Substitutions in a nanobody designed against PleD

The target is the response regulator PleD from Planctomycetia: MSDSTLPEGTHRILIADDNVANRELLEAYLAEIDCEIETSVDGQDTLDKIASFEPDVVLLDVMMPKLSGFEVCKQIKDNPDTSHVMVFVDVSNAFAMP

The starting binder is a nanobody, numbered sequentially along its chain: QVQLQESGGGLVQAGDSLRLSCAASGRTDNIVATGWFRQAPGKEREFVAASILGTYYADSVKGRFTISRNNAKNTVYLQMNSLKPEDTAVYYCVALDVDYGGDPYDYTRNVYWGQGTQVTVSS

The predicted pose of the binder on its target:
Amino acid sequence: MSDSTLPEGTHRILIADDNVANRELLEAYLAEIDCEIETSVDGQDTLDKIASFEPDVVLLDVMMPKLSGFEVCKQIKDNPDTSHVMVFVDVSNAFAMP
Amino acid sequence: QVQLQESGGGLVQAGDSLRLSCAASGRTDNIVATGWFRQAPGKEREFVAASILGTYYADSVKGRFTISRNNAKNTVYLQMNSLKPEDTAVYYCVALDVDYGGDPYDYTRNVYWGQGTQVTVSS
């Protein structure tokens, strides 16, 4: 996420990804942006962090333990208190396989 | 096992439209995402469009290309409008299959690719 596609007014970003290297890469890309960053490591952790951290944007990995990104996204959209949260998926990573 | 078959490619002129189709067969119940990639001669395969939780497009095709699906036919489409010579490439359909089985911590991920369909846009 090193381009200008982040929504205007974004300053609280949750990185939801169970892979340490992916989380570290995204944190490095975002280091130059004036924002608060939190991470989550599985689907349930993500929902917990949405409640406690109240992100503006979630960078969501679709393949996480406990709850998939699909189920997480559904719960975000179905809850009126969180339906405003912008969810972005790393498409290249979603289809990357050997 | 999932098999993907693309169709609809061909030779067209700049400004024309084409609609690519991708028919999925086999065990399609666990397909959670579909997409299109393309590869021009001498270049690496690049992302074009995907349907994952929503629709996503490469910047170079936004507003011109549309991904869609007919569930009754197990078919995914790529509508390509206002084609340019730089859109010339082999277009590949891709599907992401995720099986969470009986262990939510140990899922199986498979990515299936079609064989590709050639799109050539002359100036």

All structures and binding outcomes here are computed predictions, with no experimental measurements behind them.

Is predicted binding lower or higher after V98L, R109Y and V111I, all in CDR3? Higher. The starting binder has no reliable placement on the target, whereas this variant rests L98 on target F70, Y109 on target M63 and I111 on target F95. Added nonpolar surface plausibly suits these hydrophobic partners, though no substitution is tested alone. This variant becomes the baseline.

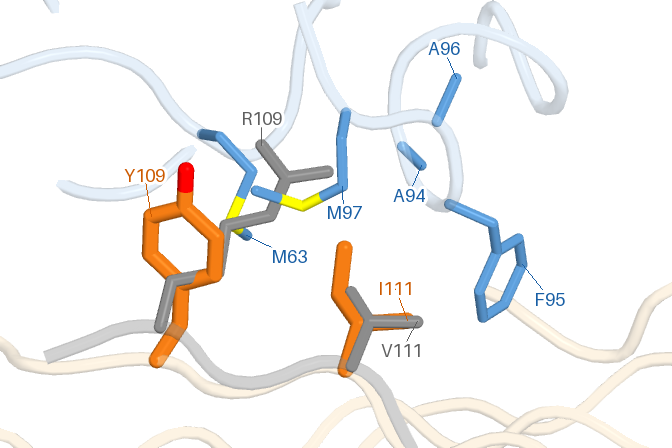
R109Y and V111I near target M63 and F95, with the old binder overlaid on the new pose (old side chains gray, new ones orange, target residues blue). These views use one predicted model apiece and draw its polar contacts as dashes; some don't hold up in repeat predictions, and the text doesn't count them.

Is the variant with I52P in CDR2 and L98S and P104L in CDR3 expected to bind more strongly or more weakly? Much more weakly, so the baseline stays. In the baseline, I52 lies against target V62, F70 and V89, L98 against target F70, and P104 against target L67. The variant cannot be placed with confidence. Proline and serine may strip away packing around target F70, and moving a proline between loops could reshape both.

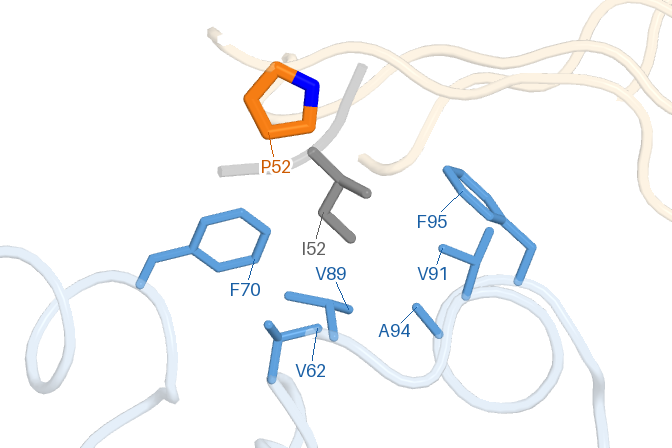
I52P beside target V62, F70 and V89, overlaid on the baseline pose.

What happens to modelled binding when the binder carries L53Y in CDR2 and L96A in CDR3? It improves greatly, and this variant is the new baseline. L53 contacts target F70, C73 and V89. Y53 keeps those, adds target L60, G69 and V87, and hydrogen-bonds to the target backbone at L60 and D61. Tyrosine seems well suited here, offering a ring for a hydrophobic pocket and a hydroxyl for backbone groups.

Meanwhile, shrinking binder L96 to alanine gives up target M63 and F70, leaving a faint touch on target F95. Binder Y109 gains target V62 and F70, perhaps using the freed space, while binder I52 and Y107 lose packing on target V62 and M64, respectively. The credit cannot be divided between the two substitutions.

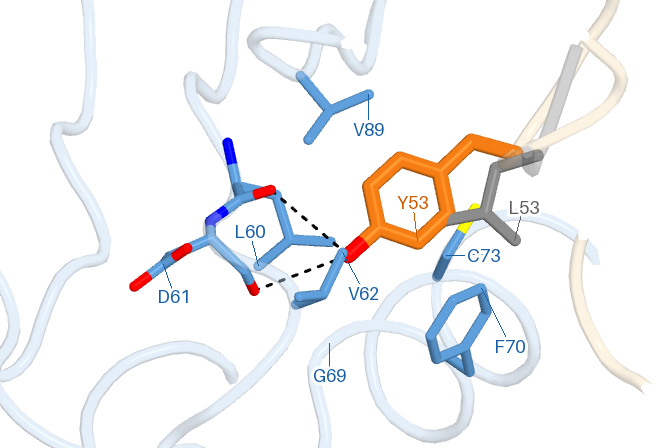
L53Y among target L60, D61, F70, C73 and V89.

Are A50Y in CDR2 and I111M in CDR3 predicted to enhance affinity, reduce it or leave it alone? They reduce it sharply, and the baseline stands. Binder A50 sits against target V91 and I111 against target F95, but the variant has no dependable pose. Tyrosine may be too bulky for a spot that alanine fills, and flexible methionine may support the target's ring less firmly than isoleucine.

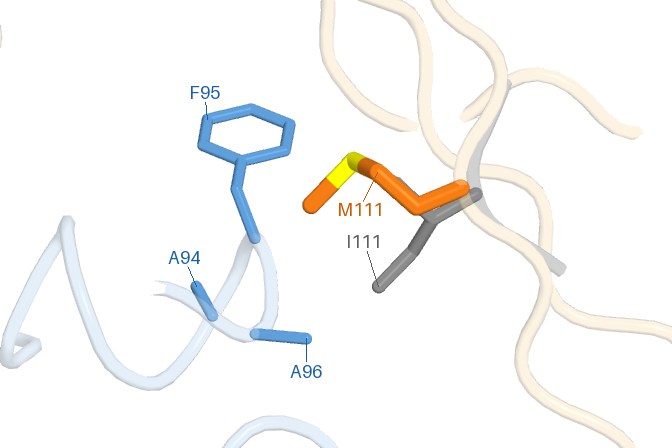
I111M near target A94, F95 and A96, overlaid on the baseline pose.

Is Y53F in CDR2, with L98F and Y105F in CDR3, a predicted upgrade over the baseline? No, it is a large downgrade and is set aside. Lacking the hydroxyl, F53 loses the backbone hydrogen bonds and keeps only target F70 and C73. F98 meets target S68 and F70 just as leucine does, while F105 keeps target K66 but loses target L67. Binder I111 also gains target A96, and Y109 loses target V62. The biggest change is at position 53, suggesting that the hydroxyl helps seat the ring.

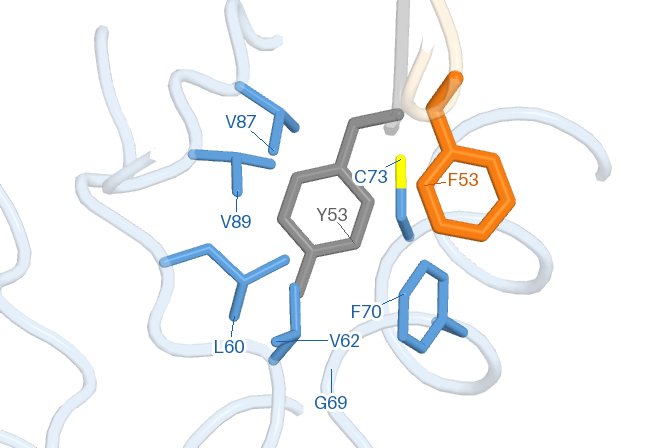
Y53F with target L60, F70, C73 and V89.

Is the variant with I52M and Y53K in CDR2 and V94Y in CDR3 a poorer binder in the model? Yes, far poorer, with no convincing pose, so the baseline holds. Lysine puts a charge where Y53 fills a largely nonpolar pocket, which is likely costly. Methionine may also fit target F70 and V89 less well than I52, and tyrosine could crowd target F95, which binder V94 already reaches.

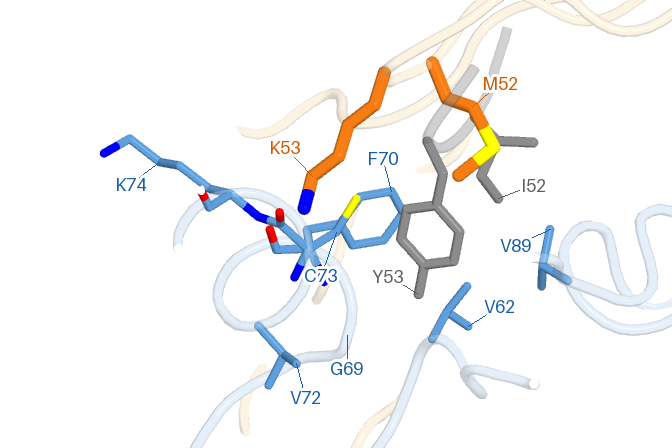
Y53K and I52M near target F70, C73 and V89, overlaid on the baseline pose.

Do the CDR3 substitutions A95P and Y107Q lower or raise predicted binding? They lower it steeply and are not kept. In the baseline, binder A95 only grazes target F95, while Y107 packs against target S68 and hydrogen-bonds to the backbone of target M64. The variant's placement is uncertain. Glutamine can form hydrogen bonds but lacks the ring, and proline may distort the base of CDR3.

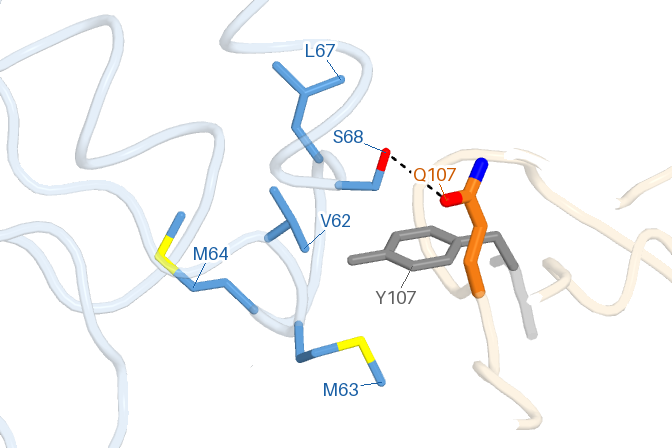
Y107Q near target M64, L67 and S68.

Stronger or weaker: which describes expected binding with I52E in CDR2 and Y105G and Y109F in CDR3? Weaker, by a wide margin, leaving the baseline unchanged. No trustworthy pose emerges. Glutamate brings a charge to I52's hydrophobic partners, target F70 and V89, and glycine removes the ring that lies on target K66 and L67. Y109 packs on target V62, M63, F70 and A94 and hydrogen-bonds to that alanine's backbone, a bond phenylalanine probably cannot keep. Any of these could contribute.

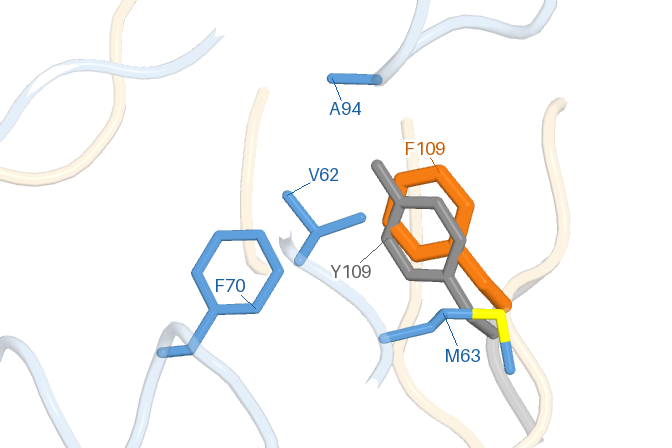
Y109F with target V62, M63, F70 and A94, overlaid on the baseline pose.

How does modelled binding respond to Y53F in CDR2 plus Y105R and Y109S in CDR3? It deteriorates badly, and the baseline remains. Three contacting tyrosines go at once, and the model finds no clear placement. F53 lacks the hydroxyl for the target backbone, R105 may be repelled by target K66, and S109 is probably too short to cover target V62, M63 and F70.

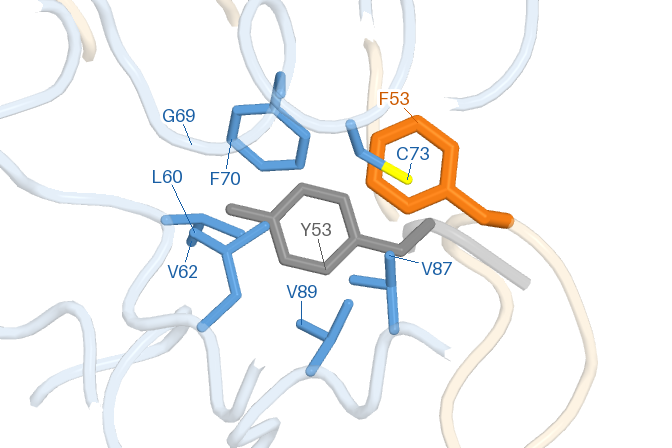
Y53F among target L60, G69, F70 and V87.

Do Y53M in CDR2 and A96F and Y100T in CDR3 count as enhancing, reducing or neutral for predicted affinity? Reducing, so they are not carried forward. M53 keeps much of tyrosine's packing, perhaps because it is long and flexible, but loses target V87 and the backbone hydrogen bonds. Binder F96 now reaches target V62, M63, F70, A94 and F95, and P104 gains target E71, while T100 drops a light touch on target S68. Elsewhere, binder A33, F37 and I52 lose target F95, M97 and V89, respectively. New packing at one position apparently does not repay losses across the interface.

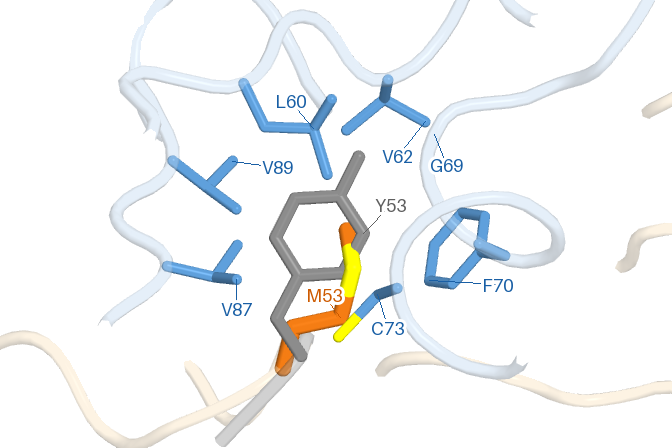
Y53M with target L60, G69, F70, C73 and V89.

Do V32L and T34L in CDR1, with Y107H in CDR3, amount to an upgrade in predicted binding? No, they are a major downgrade, and the baseline is retained. Binder V32 rests on target F70 and T34 brushes target F95, so the larger leucines may crowd those rings. Histidine may be too short to reproduce Y107's bond to the backbone of target M64. With no reliable pose for the variant, the cause stays open.

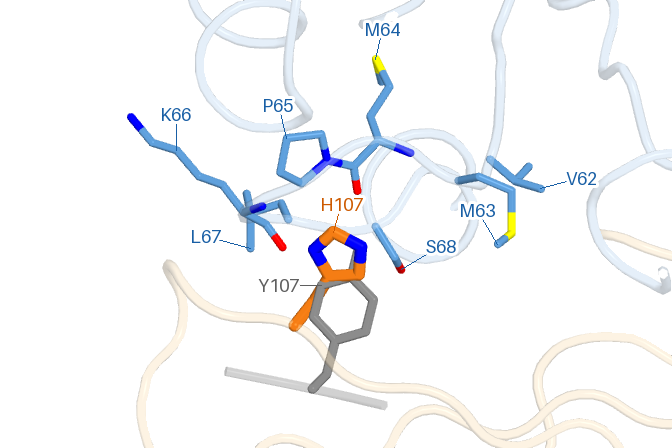
Y107H beside the target loop from V62 to S68.

Is the variant with D29S in CDR1, Y56S in CDR2 and A95L in CDR3 expected to be a poorer binder? No, it is a better one and becomes the baseline. Binder position 29 makes no lasting contact either way, and L95 only grazes target F95, as alanine does. S56 gives up tyrosine's packing and backbone hydrogen bond at target V89 and keeps just a slight touch on target V91. Binder Y53 gains target F88, so it may settle better beside a smaller neighbor, but the contacts do not clearly explain the improvement.

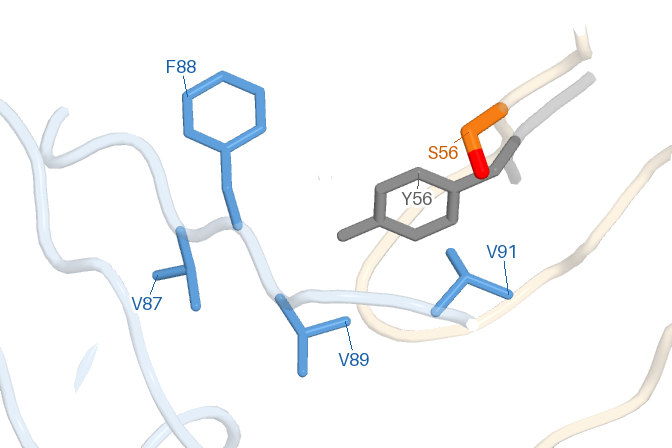
Y56S near target V87, F88, V89 and V91.

Is computed binding lower or higher with V32L in CDR1, Y53V in CDR2 and A96V in CDR3? Far lower, so the baseline stays. The variant has no well-defined pose. V53 is probably too short for the pocket and has no hydroxyl for the target backbone at L60 and D61. The other substitutions add bulk next to target F70 and F95, where room may be limited.

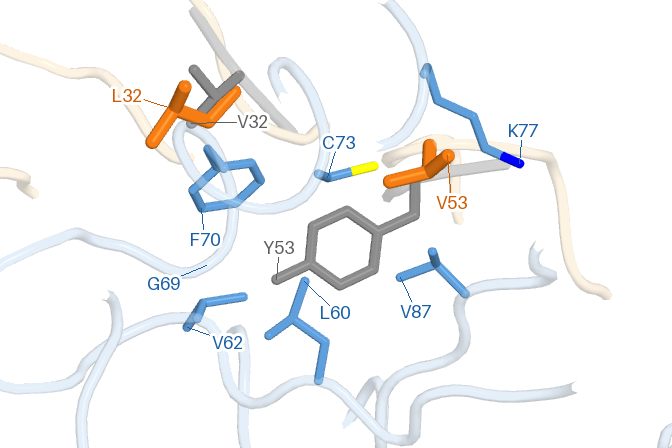
Y53V and V32L near target L60, F70 and C73, overlaid on the baseline pose.

Should binding be stronger or weaker with V32H in CDR1, Y53I in CDR2 and Y107R in CDR3? It is predicted to be much weaker, and the baseline holds. The model cannot settle on a placement. Isoleucine is hydrophobic but lacks Y53's reach and hydroxyl. Histidine sets a larger, polar group against target F70, and arginine may not mimic Y107's fit at target M64 and S68.

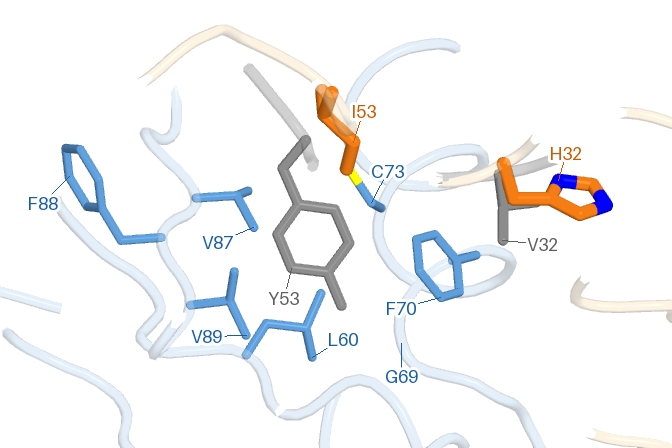
Y53I and V32H near target F70, C73 and V89, overlaid on the baseline pose.

What becomes of predicted binding when the binder has Y53S in CDR2 and Y109L in CDR3? It falls drastically, with no credible pose, and the baseline stands. Serine has a hydroxyl, but presumably cannot carry it to the target backbone or fill the pocket. Leucine could still pack on target V62 and M63, yet its side chain cannot replace Y109's hydrogen bond to target A94.

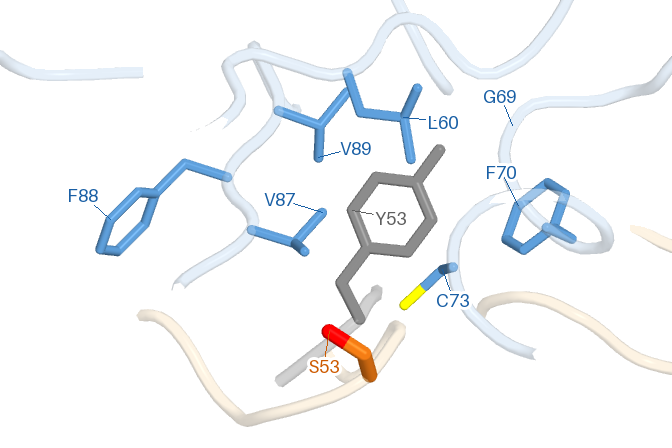
Y53S among target L60, F70, F88 and V89, overlaid on the baseline pose.

How should G35S in CDR1, A50I in CDR2 and Y109F in CDR3 be classed for predicted affinity? As strongly reducing, so the baseline is kept. The variant's pose is unreliable. Binder G35 skims target F95 and A50 rests on target V91, so larger residues may not fit. F109 keeps the ring but likely loses the bond to the backbone of target A94.

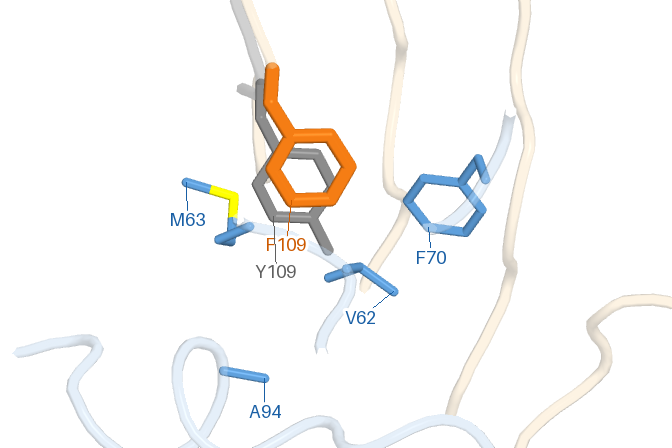
Y109F beside target V62, M63, F70 and A94.

The best design overall carries D29S, L53Y, Y56S, A95L, L96A, V98L, R109Y and V111I. It is predicted to bind far better than the start, with moderate confidence in its interface: QVQLQESGGGLVQAGDSLRLSCAASGRTSNIVATGWFRQAPGKEREFVAASIYGTSYADSVKGRFTISRNNAKNTVYLQMNSLKPEDTAVYYCVLADLDYGGDPYDYTYNIYWGQGTQVTVSS

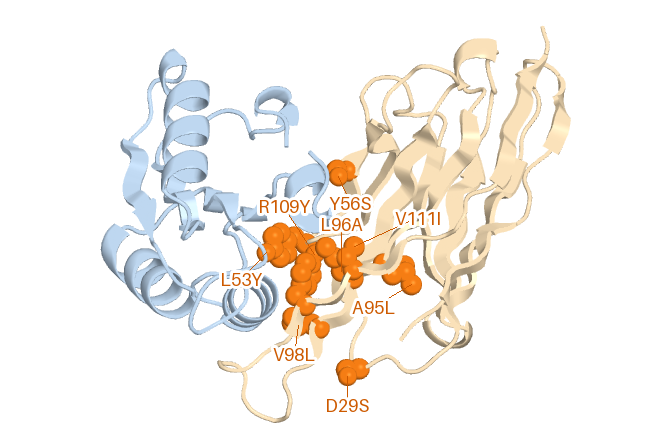
The final complex, with the target pale blue, the binder pale orange and side chains that differ from the start as orange spheres.

The predictions favor a binder that covers the target's hydrophobic surface and hydrogen-bonds to its backbone. Tyrosine at binder position 53 does both, in the pocket between the target's F70 helix and its L60 and V87 strands. Tyrosines at 107 and 109 bond to the backbone of target M64 and A94, and Y105 lies on target K66 and L67 while bonding to target Q44. Compact nonpolar residues supply the rest: binder V32, A33, I52 and L98 around target F70, binder A33, V94 and I111 around target F95, and binder A50 on target V91. Framework F37, R45 and W113 cover target M97, and framework F47 meets target V91.

The models disfavor replacing those four tyrosines, adding charge at binder positions 52 or 53, putting proline at 52 or 95, and adding bulk at 32, 50 or 96. Because substitutions always come in groups, these are trends rather than isolated effects. Not every contact appears necessary, since the best predicted binder does without Y56 and its hydrogen bond.